The target is an ETS domain-containing protein with this sequence: NGPIQLWQFLLDLLMNPNYCHVIAWTGDGWEFKLINPDKVAELWGRQKCKPKMNYEKLSRGLRYYYDKKIIIKTAGKRYVYRFICDMKQLVMSDSPSEL

The starting binder is a nanobody, numbered sequentially along its chain: EVQLVESGGRLVRTGGSLRLSCAASGRTFSDYNMGWFRQAPGKEREVVAAILKNNGPSWHADFVKGRFTISRDNAKNTVYLQMNSLKPEDTAVYYCAAFTFGFFTSEDERYWGQGTQVTVSS

Folding the sequences together gives this model.
């Protein structure tokens, strides 16, 4: 069992072009939209071996992140969220050996 | 495997501007996140900026924010670093990097170019 968390899963989907019709960056920084929220929830359920996963349950997981300062919801836009955590450690990690 | 070749580094005066390019060959460029790192003599390599694949966002280190801009052109397999308002502290070898990360499917990959020297005179 990998300890992949929902936010990590969403980021992986965003970086996979096969899912561009399901979830996509909006173009405003780290903001993204669940284009097909039910499909995102289905994929998340497969990852967690929870076949009854749905968007309502997934959205509760997203609301949990608001207090943790990982993701917030974009006000006034349905299914639109933004990563607000420090993405530096995730994207910029560097450990190569010297040449 | 992907191979990266940086270009555009040269001597410029304080306050000047410079555009670095990094051409990628080999595997598909669009499959990688891209970044610029730098290393000054006697210092550890540090991240300057990155841009994620799949039309993803970019990130810039605080010490270059407002002065440097990373961009990529997937059609030309090239990543750029526009460097404005250069300071002597920006003097370093600048390295292009291609990298992946995946939390559930793949191992991290990271490839480096050979670097291009940027020297900013007082």
């Amino acid at each position: 069992n990998g300890p992949i968390q929902l936010w990590q899963f969403l980021l992986d989907l965003l970086m996979n072009p096969n899912y561009c019709h399901v979830i996509a960056w909006t173009g405003d920084g780290w903001e993204f939209k669940l284009i097909n929220p039910d499909k995102v929830a289905e994929l998340w359920g497969r990852q967690k071996c929870k076949p009854k996963m749905n968007y309502e349950k997934l959205s509760r997981g997203l609301r949990y992140y608001y207090d943790k300062k990982i993701i917030i919801k974009t006000a006034g836009k349905r299914y639109v969220y933004r990563f607000i955590c420090d993405m530096k450690q995730l994207v910029m990690s560097d450990s190569p050996s010297e040449l | 495997e992907v191979q990266l070749v940086e270009s555009g580094g040269r001597l410029v005066r304080t306050g000047g501007s410079l555009r670095l390019s990094c051409a990628a060959s080999g595997r598909t460029f669009s499959d990688y996140n891209m970044g610029w790192f730098r290393q000054a003599p006697g210092k550890e390599r540090e991240v300057v900026a990155a841009i994620l694949k799949n039309n993803g966002p970019s990130w810039h280190a605080d010490f270059v924010k407002g002065r440097f801009t990373i961009s990529r052109d997937n059609a030309k397999n090239t990543v750029y670093l526009q460097m404005n308002s250069l300071k002597p502290e920006d003097t370093a070898v600048y390295y292009c990097a291609a990298f992946t990360f995946g939390f559930f499917t793949s191992e991290d990959e990271r490839y480096w170019g050979q670097g291009t020297q940027v020297t900013v005179s007082s």

Every structure and binding outcome here comes from computation, and none has been measured.

How does the L52T design stack up against the starting baseline on predicted binding? Far behind it. Leu52, in the binder's CDR2, rests against the target's Trp30 and Val91. With threonine there, the binder cannot be placed reliably, so its new contacts are unknown. A shorter, more polar side chain probably covers these hydrophobic residues poorly. Leu52 stays.

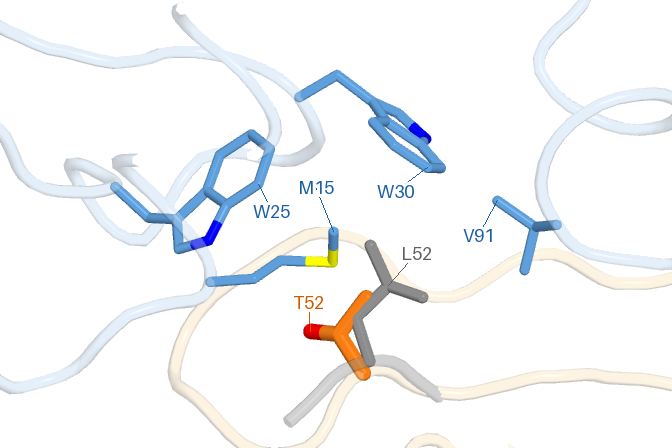
L52T is laid onto the earlier pose, with the old side chain in gray, the new one in orange, and target Met15, Trp25, Trp30 and Val91 in blue. These views use one predicted model apiece and draw its polar contacts as dashes; the discussion ignores those that don't recur across predictions.

What's the verdict on P57N? Unfavorable: much weaker predicted binding. Pro57 in CDR2 nestles against the target's Trp25, Gly29 and Trp30, while the asparagine design yields no trustworthy binding geometry. Proline stiffens a loop and offers a nonpolar ring that suits tryptophan, and losing either property could explain the drop. The swap is discarded.

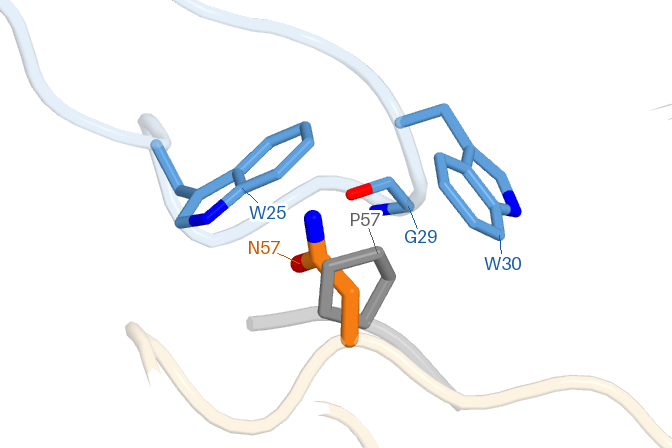
P57N is laid onto the earlier pose beside target Trp25, Gly29 and Trp30.

What does D108R do to the modelled strength of the complex? It strengthens it. Asp108 in CDR3 has no lasting partner, and arginine only grazes the target's Glu98. Replacing a negative charge with a positive one may suit this acidic end of the target. CDR2 also adjusts, with binder Leu52 trading target Val91 for Met15. This design becomes the baseline.

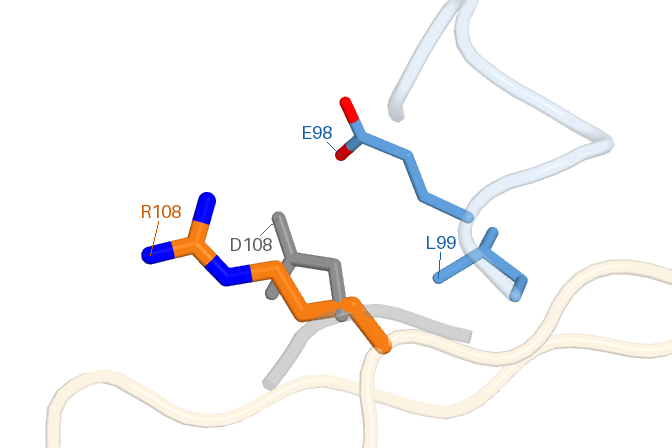
D108R is shown with target Glu98 and Leu99.

Is F103I an upgrade? No, it is a predicted downgrade. Phe103 in CDR3 lies along a target helix, against Trp7, Gln8 and Asp12, and its backbone hydrogen-bonds to Asp12. Isoleucine retains only the packing against Asp12, which suggests that it takes a broad ring to span this surface. Phe103 is kept.

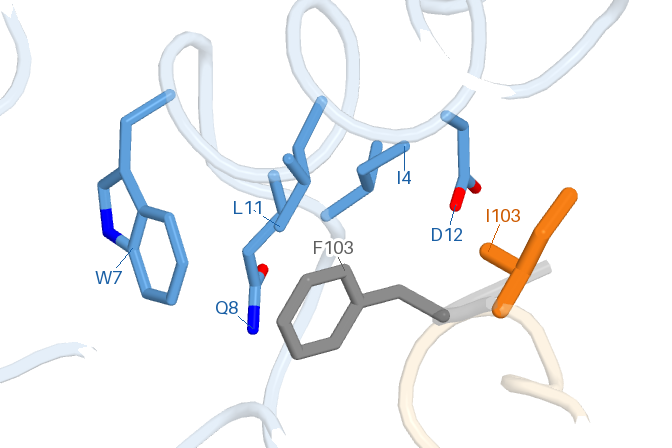
F103I is shown with target Ile4, Trp7, Gln8, Leu11 and Asp12.

Does F104Y impair binding? No, predicted binding is left about the same. Phe104 in CDR3 touches the target's Ile4 and Gln47 and makes a backbone hydrogen bond to Asp12. Tyrosine keeps that bond and the Ile4 contact but loses Gln47. Its added hydroxyl finds no evident partner, and the baseline stands.

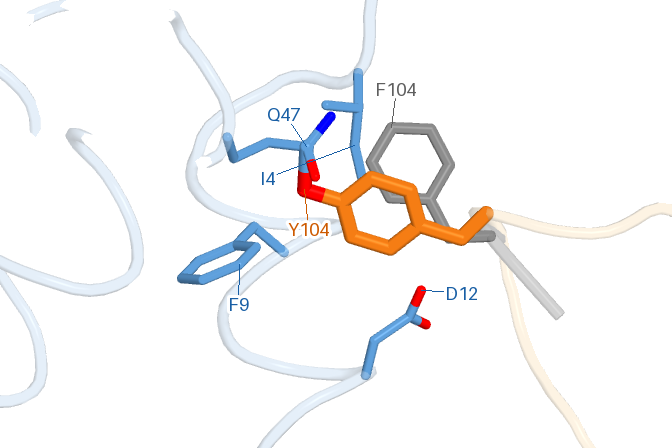
F104Y is shown with target Ile4, Phe9, Asp12 and Gln47.

Is the F104I design expected to bind more tightly or more loosely than the baseline? Much more tightly. Isoleucine preserves the contact with target Ile4 and the backbone bond to Asp12, gives up Gln47, and settles against Phe9 and Asp12. A compact, branched hydrophobic side chain seems to fit beside this helix better than an aromatic ring. The swap joins D108R in the baseline.

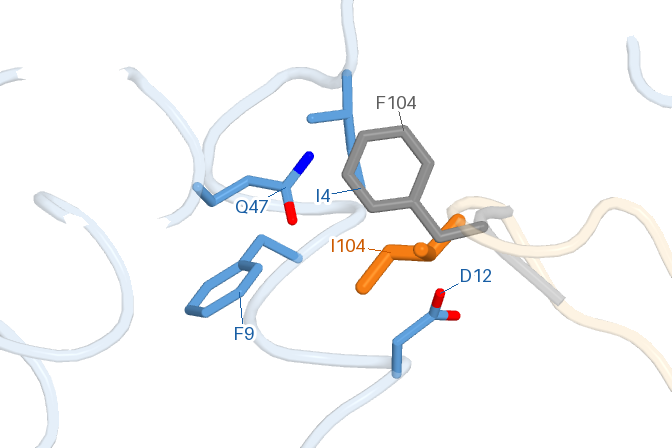
F104I appears among target Ile4, Phe9, Asp12 and Gln47.

How does K53L stack up against the baseline on predicted binding? Behind it. Lysine and leucine at this CDR2 position both lean on the target's Met15. Nearby, target Pro17 loses its contact with binder Asn54 and gains one with binder Asp31. These contacts do not explain the decline, and Lys53 stays.

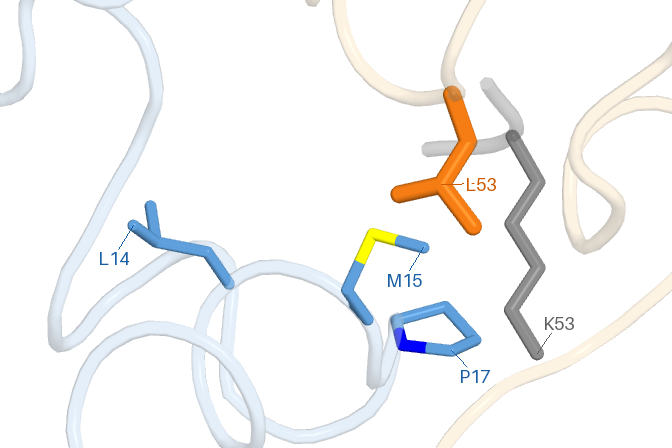
K53L is shown with target Leu14, Met15 and Pro17.

What's the binding verdict on F103N? Unfavorable: the computed binding is far weaker. In the baseline, binder Phe103 covers the target's Ile4, Trp7, Gln8, Leu11 and Asp12. Asparagine makes only a hydrogen bond to Asp12, and the binder shifts on the target. A small polar group apparently cannot replace so much packing, so the ring is retained.

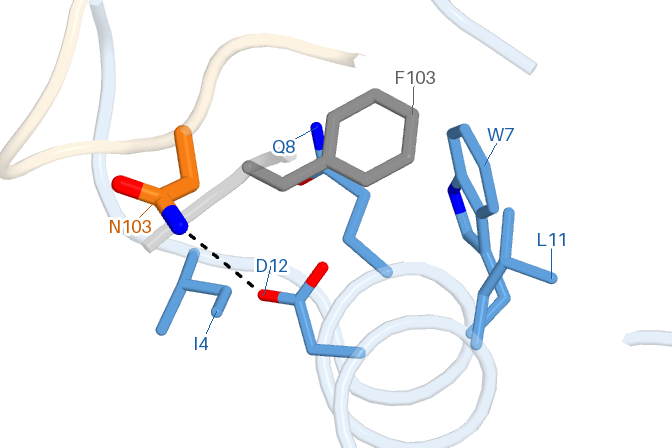
F103N appears beside target Ile4, Trp7, Gln8, Leu11 and Asp12.

What does R108W do to the strength of the complex? It is predicted to strengthen it. Binder Arg108 now hydrogen-bonds to the backbone of target Ser93. Tryptophan exchanges that bond for packing along the target's tail, across Ser93, Asp94, Ser95, Pro96 and Leu99. Its large, flat ring plausibly gives the tail a surface to rest on, which may be worth more than a positive charge. Trp108 enters the baseline alongside Ile104.

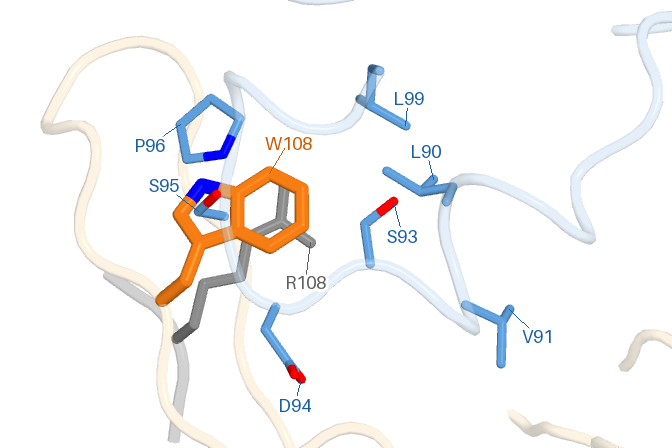
R108W is shown with target residues including Ser93, Asp94, Ser95, Pro96 and Leu99.

Is F99N an upgrade? No, a downgrade in modelled binding. Phe99 in CDR3 presses against the target's Val91. Asparagine hydrogen-bonds to that residue's backbone and touches target Met92, but the binder's framework residue Val47 loses its hold on target Lys88, Val91 and Met92. The new bond probably fails to repay the disturbed hydrophobic packing. Phe99 remains.

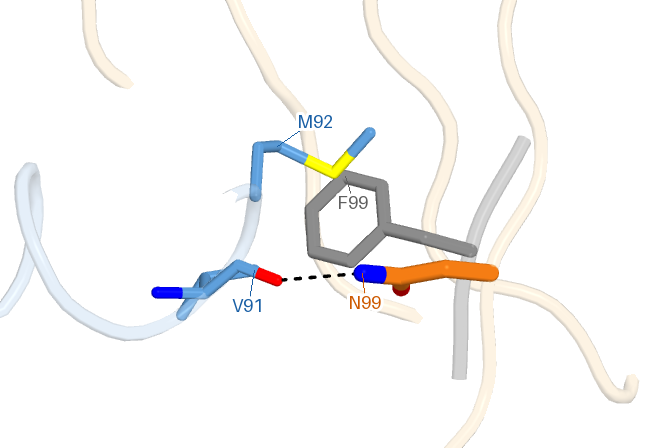
F99N is shown with target Val91 and Met92.

Does G56I impair binding? Yes, predicted binding suffers. Gly56 in CDR2 only brushes the target's Trp25, whereas isoleucine contacts both Trp25 and Met15. However, binder Asn54 loses its hydrogen bond to the backbone of target Leu14 and its contact with Met15. The added bulk may unsettle this neighbor, and the swap is dropped.

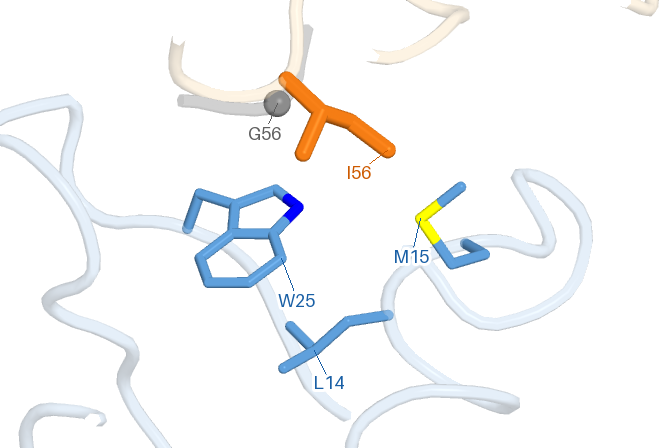
G56I is shown with target Leu14, Met15 and Trp25.

Does the I104V design bind more tightly or more loosely than the baseline? Neither; it is predicted to bind about as well. Binder Ile104 sits against target Phe9 and Asp12, while valine meets Ile4, Phe9 and Gln47. Both make the backbone bond to Asp12. Their shared branched, nonpolar shape likely makes them interchangeable here. The baseline keeps Ile104.

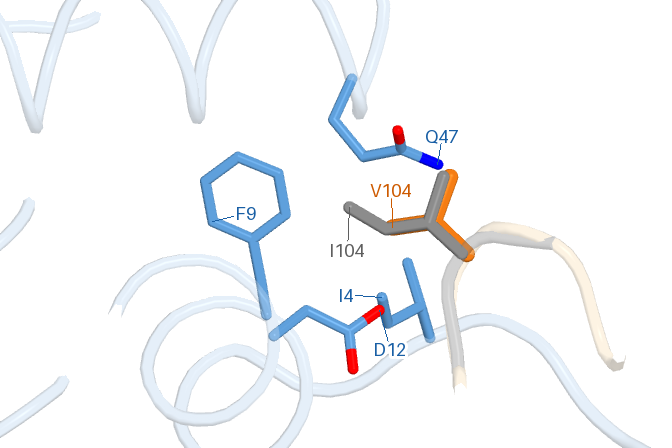
I104V is shown with target Ile4, Phe9, Asp12 and Gln47.

Where does I104N stand against the baseline on computed binding? Far behind it. Asparagine merely skims the target's Ile4, Asp12 and Gln47, losing both the packing against Phe9 and the backbone bond to Asp12. Since it is close to isoleucine in size, its polarity and different shape are the likely trouble. The swap is set aside.

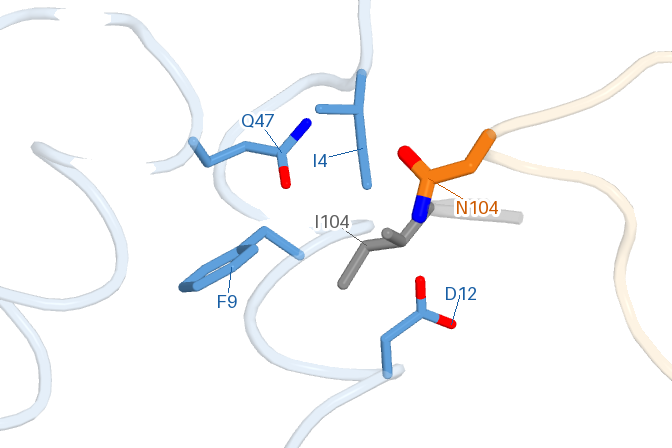
I104N appears beside target Ile4, Phe9, Asp12 and Gln47.

What's the verdict on I104F? Unfavorable: weaker predicted binding. The restored phenylalanine keeps isoleucine's contacts with target Phe9 and Asp12 and adds Ile4 and Gln47. Elsewhere, binder Ser58 loses its backbone bond to target Trp30, and binder Trp59 parts from target Met87. The ring may touch more of the target while seating the whole binder less well. Ile104 stays.

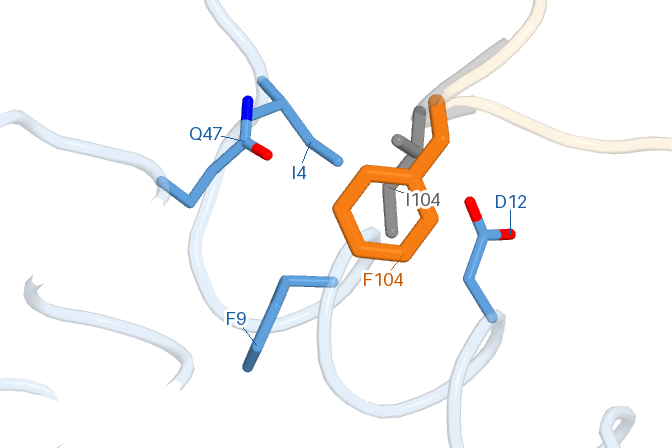
I104F appears among target Ile4, Phe9, Asp12 and Gln47.

What does P57H do to the modelled strength of the complex? It weakens it greatly. Histidine still meets target Trp25 and hydrogen-bonds to the backbone of Gly29, but it lacks proline's packing against Gly29 and Trp30. The backbone bond from binder Ser58 to target Trp30 also disappears. Together with the asparagine design, this suggests that proline shapes CDR2 to fit the two tryptophans. Pro57 is retained.

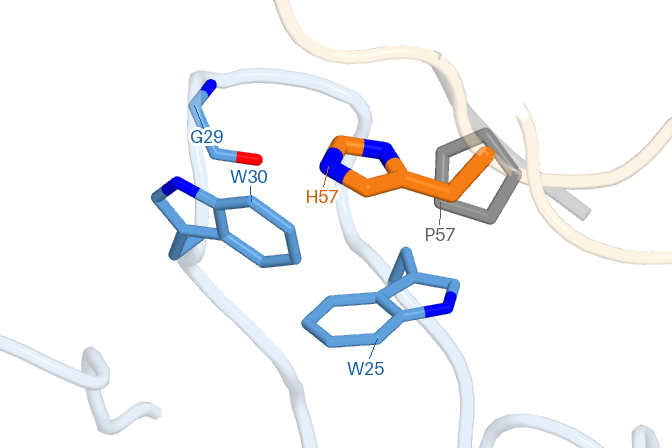
P57H is shown with the old binder laid onto the new pose, beside target Trp25, Gly29 and Trp30.

Is R110N an upgrade? No, it is a large predicted downgrade. Arg110 in CDR3 forms a salt bridge with the target's Asp94 and hydrogen-bonds to the backbone of its Val91 and Ser93. Asparagine loses all of this and makes only glancing contact with target Ser97. It presumably lacks both the reach and the charge to secure the tail, so Arg110 stays.

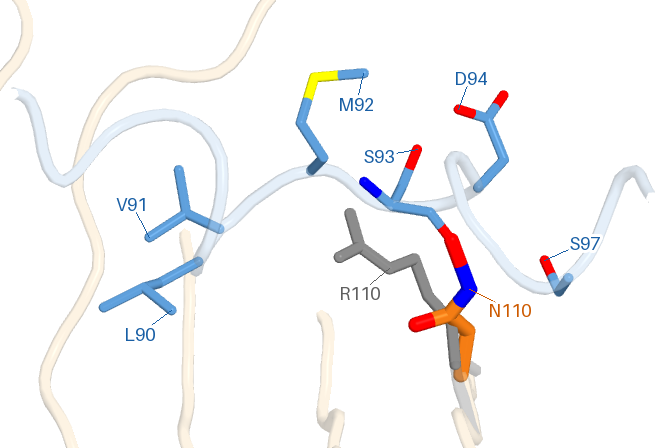
R110N is shown with target residues including Val91, Ser93, Asp94 and Ser97.

Does W108N impair binding? Yes, binding is expected to weaken. Where binder Trp108 spreads across target Ser93 through Pro96 and Leu99, asparagine touches only Asp94. This supports the idea that the position benefits from a wide packing surface, which a small amide cannot supply. The baseline keeps Trp108.

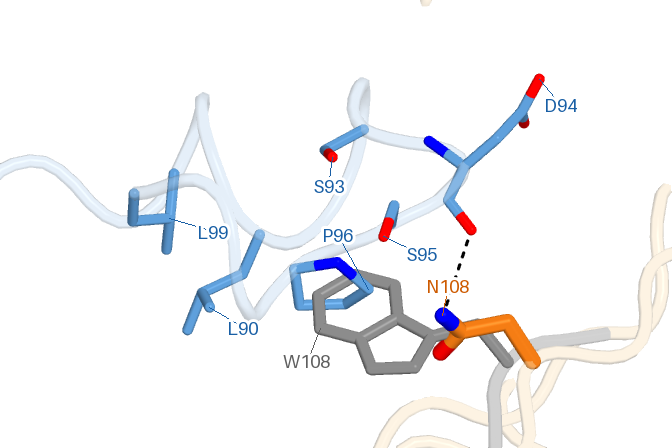
W108N is shown with target Leu90, Ser93, Asp94, Ser95, Pro96 and Leu99.

Is the G56S design predicted to bind more tightly or more loosely than the baseline? Neither; it does about as well. Serine turns glycine's faint contact with target Trp25 into packing and a hydrogen bond, while binder Ser58 loses its backbone bond to target Trp30. The gains and losses may cancel, leaving a small side chain tolerated where isoleucine is costly. Gly56 remains.

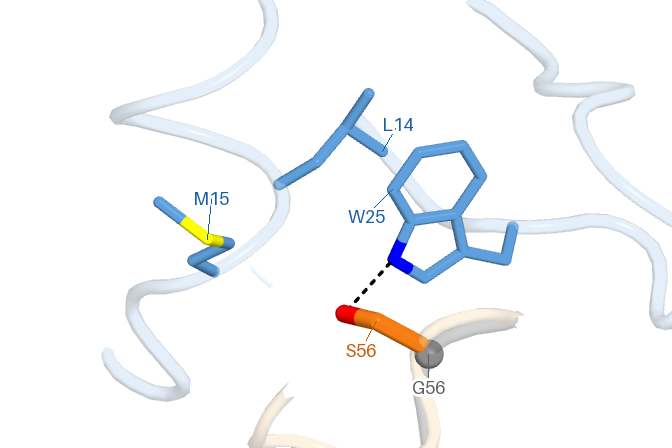
G56S appears beside target Leu14, Met15 and Trp25.

How does S58G stack up against the baseline on predicted binding? Roughly level. Ser58 in CDR2 makes a backbone hydrogen bond to the target's Trp30, while glycine hardly reaches that residue. Neither the serine side chain nor this bond seems essential, so losing the bond is unlikely by itself to explain the declines in other designs. The baseline is unchanged.

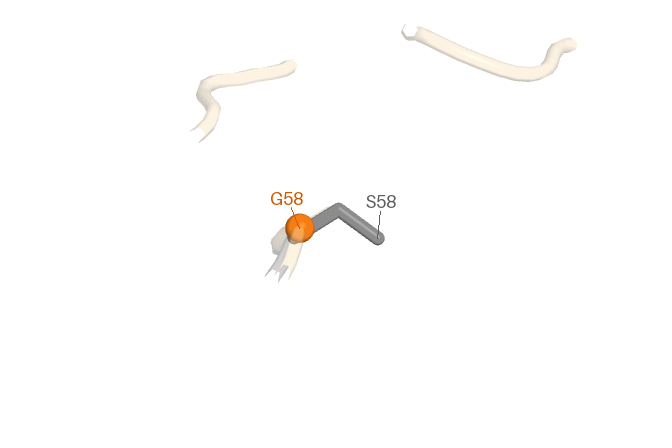
S58G is shown with no target residue close enough to be drawn.

The best design overall carries F104I and D108W relative to the start, the latter by way of arginine. It is predicted to bind far more strongly than the starting nanobody, and its interface is modelled with confidence.

Its sequence is: EVQLVESGGRLVRTGGSLRLSCAASGRTFSDYNMGWFRQAPGKEREVVAAILKNNGPSWHADFVKGRFTISRDNAKNTVYLQMNSLKPEDTAVYYCAAFTFGFITSEWERYWGQGTQVTVSS

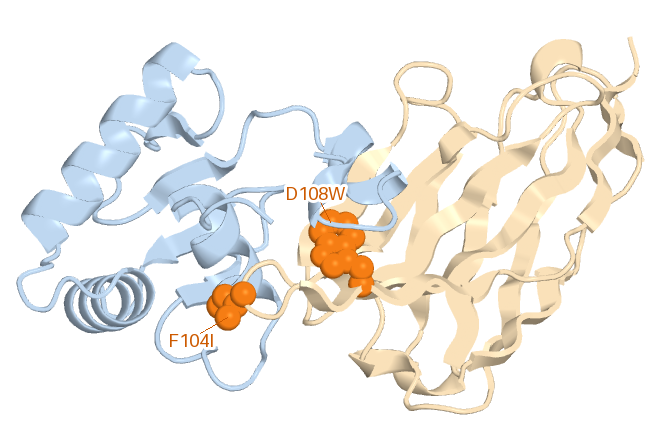
The whole final complex shows the target in pale blue and the binder in pale orange, with the side chains from F104I and D108W as orange spheres.

Along the target helix bearing Trp7, Phe9 and Asp12, the predictions favor two different hydrophobic shapes side by side in CDR3. Binder position 103 does best with the broad ring of phenylalanine. Position 104 prefers compact isoleucine or valine to an aromatic ring. Both positions hydrogen-bond through their backbones to target Asp12, and asparagine at either is very costly.

From target Val91 through the tail, the predictions favor binder Phe99 for hydrophobic packing, Trp108 for a wide, flat surface, and Arg110 for a long, positive side chain that reaches target Asp94 and the nearby backbone. Around target Trp25 and Trp30, they favor nonpolar Leu52 and rigid Pro57 in CDR2. Binder position 53 prefers lysine to leucine, while positions 56 and 58 accept either glycine or serine.

The swaps to avoid, on these predictions, put small polar residues at the binder's hydrophobic contacts, replace Pro57 or Arg110, or add bulk at positions 56 and 104. An extra contact or hydrogen bond is not enough by itself, and needs weighing against what the rest of the interface gives up.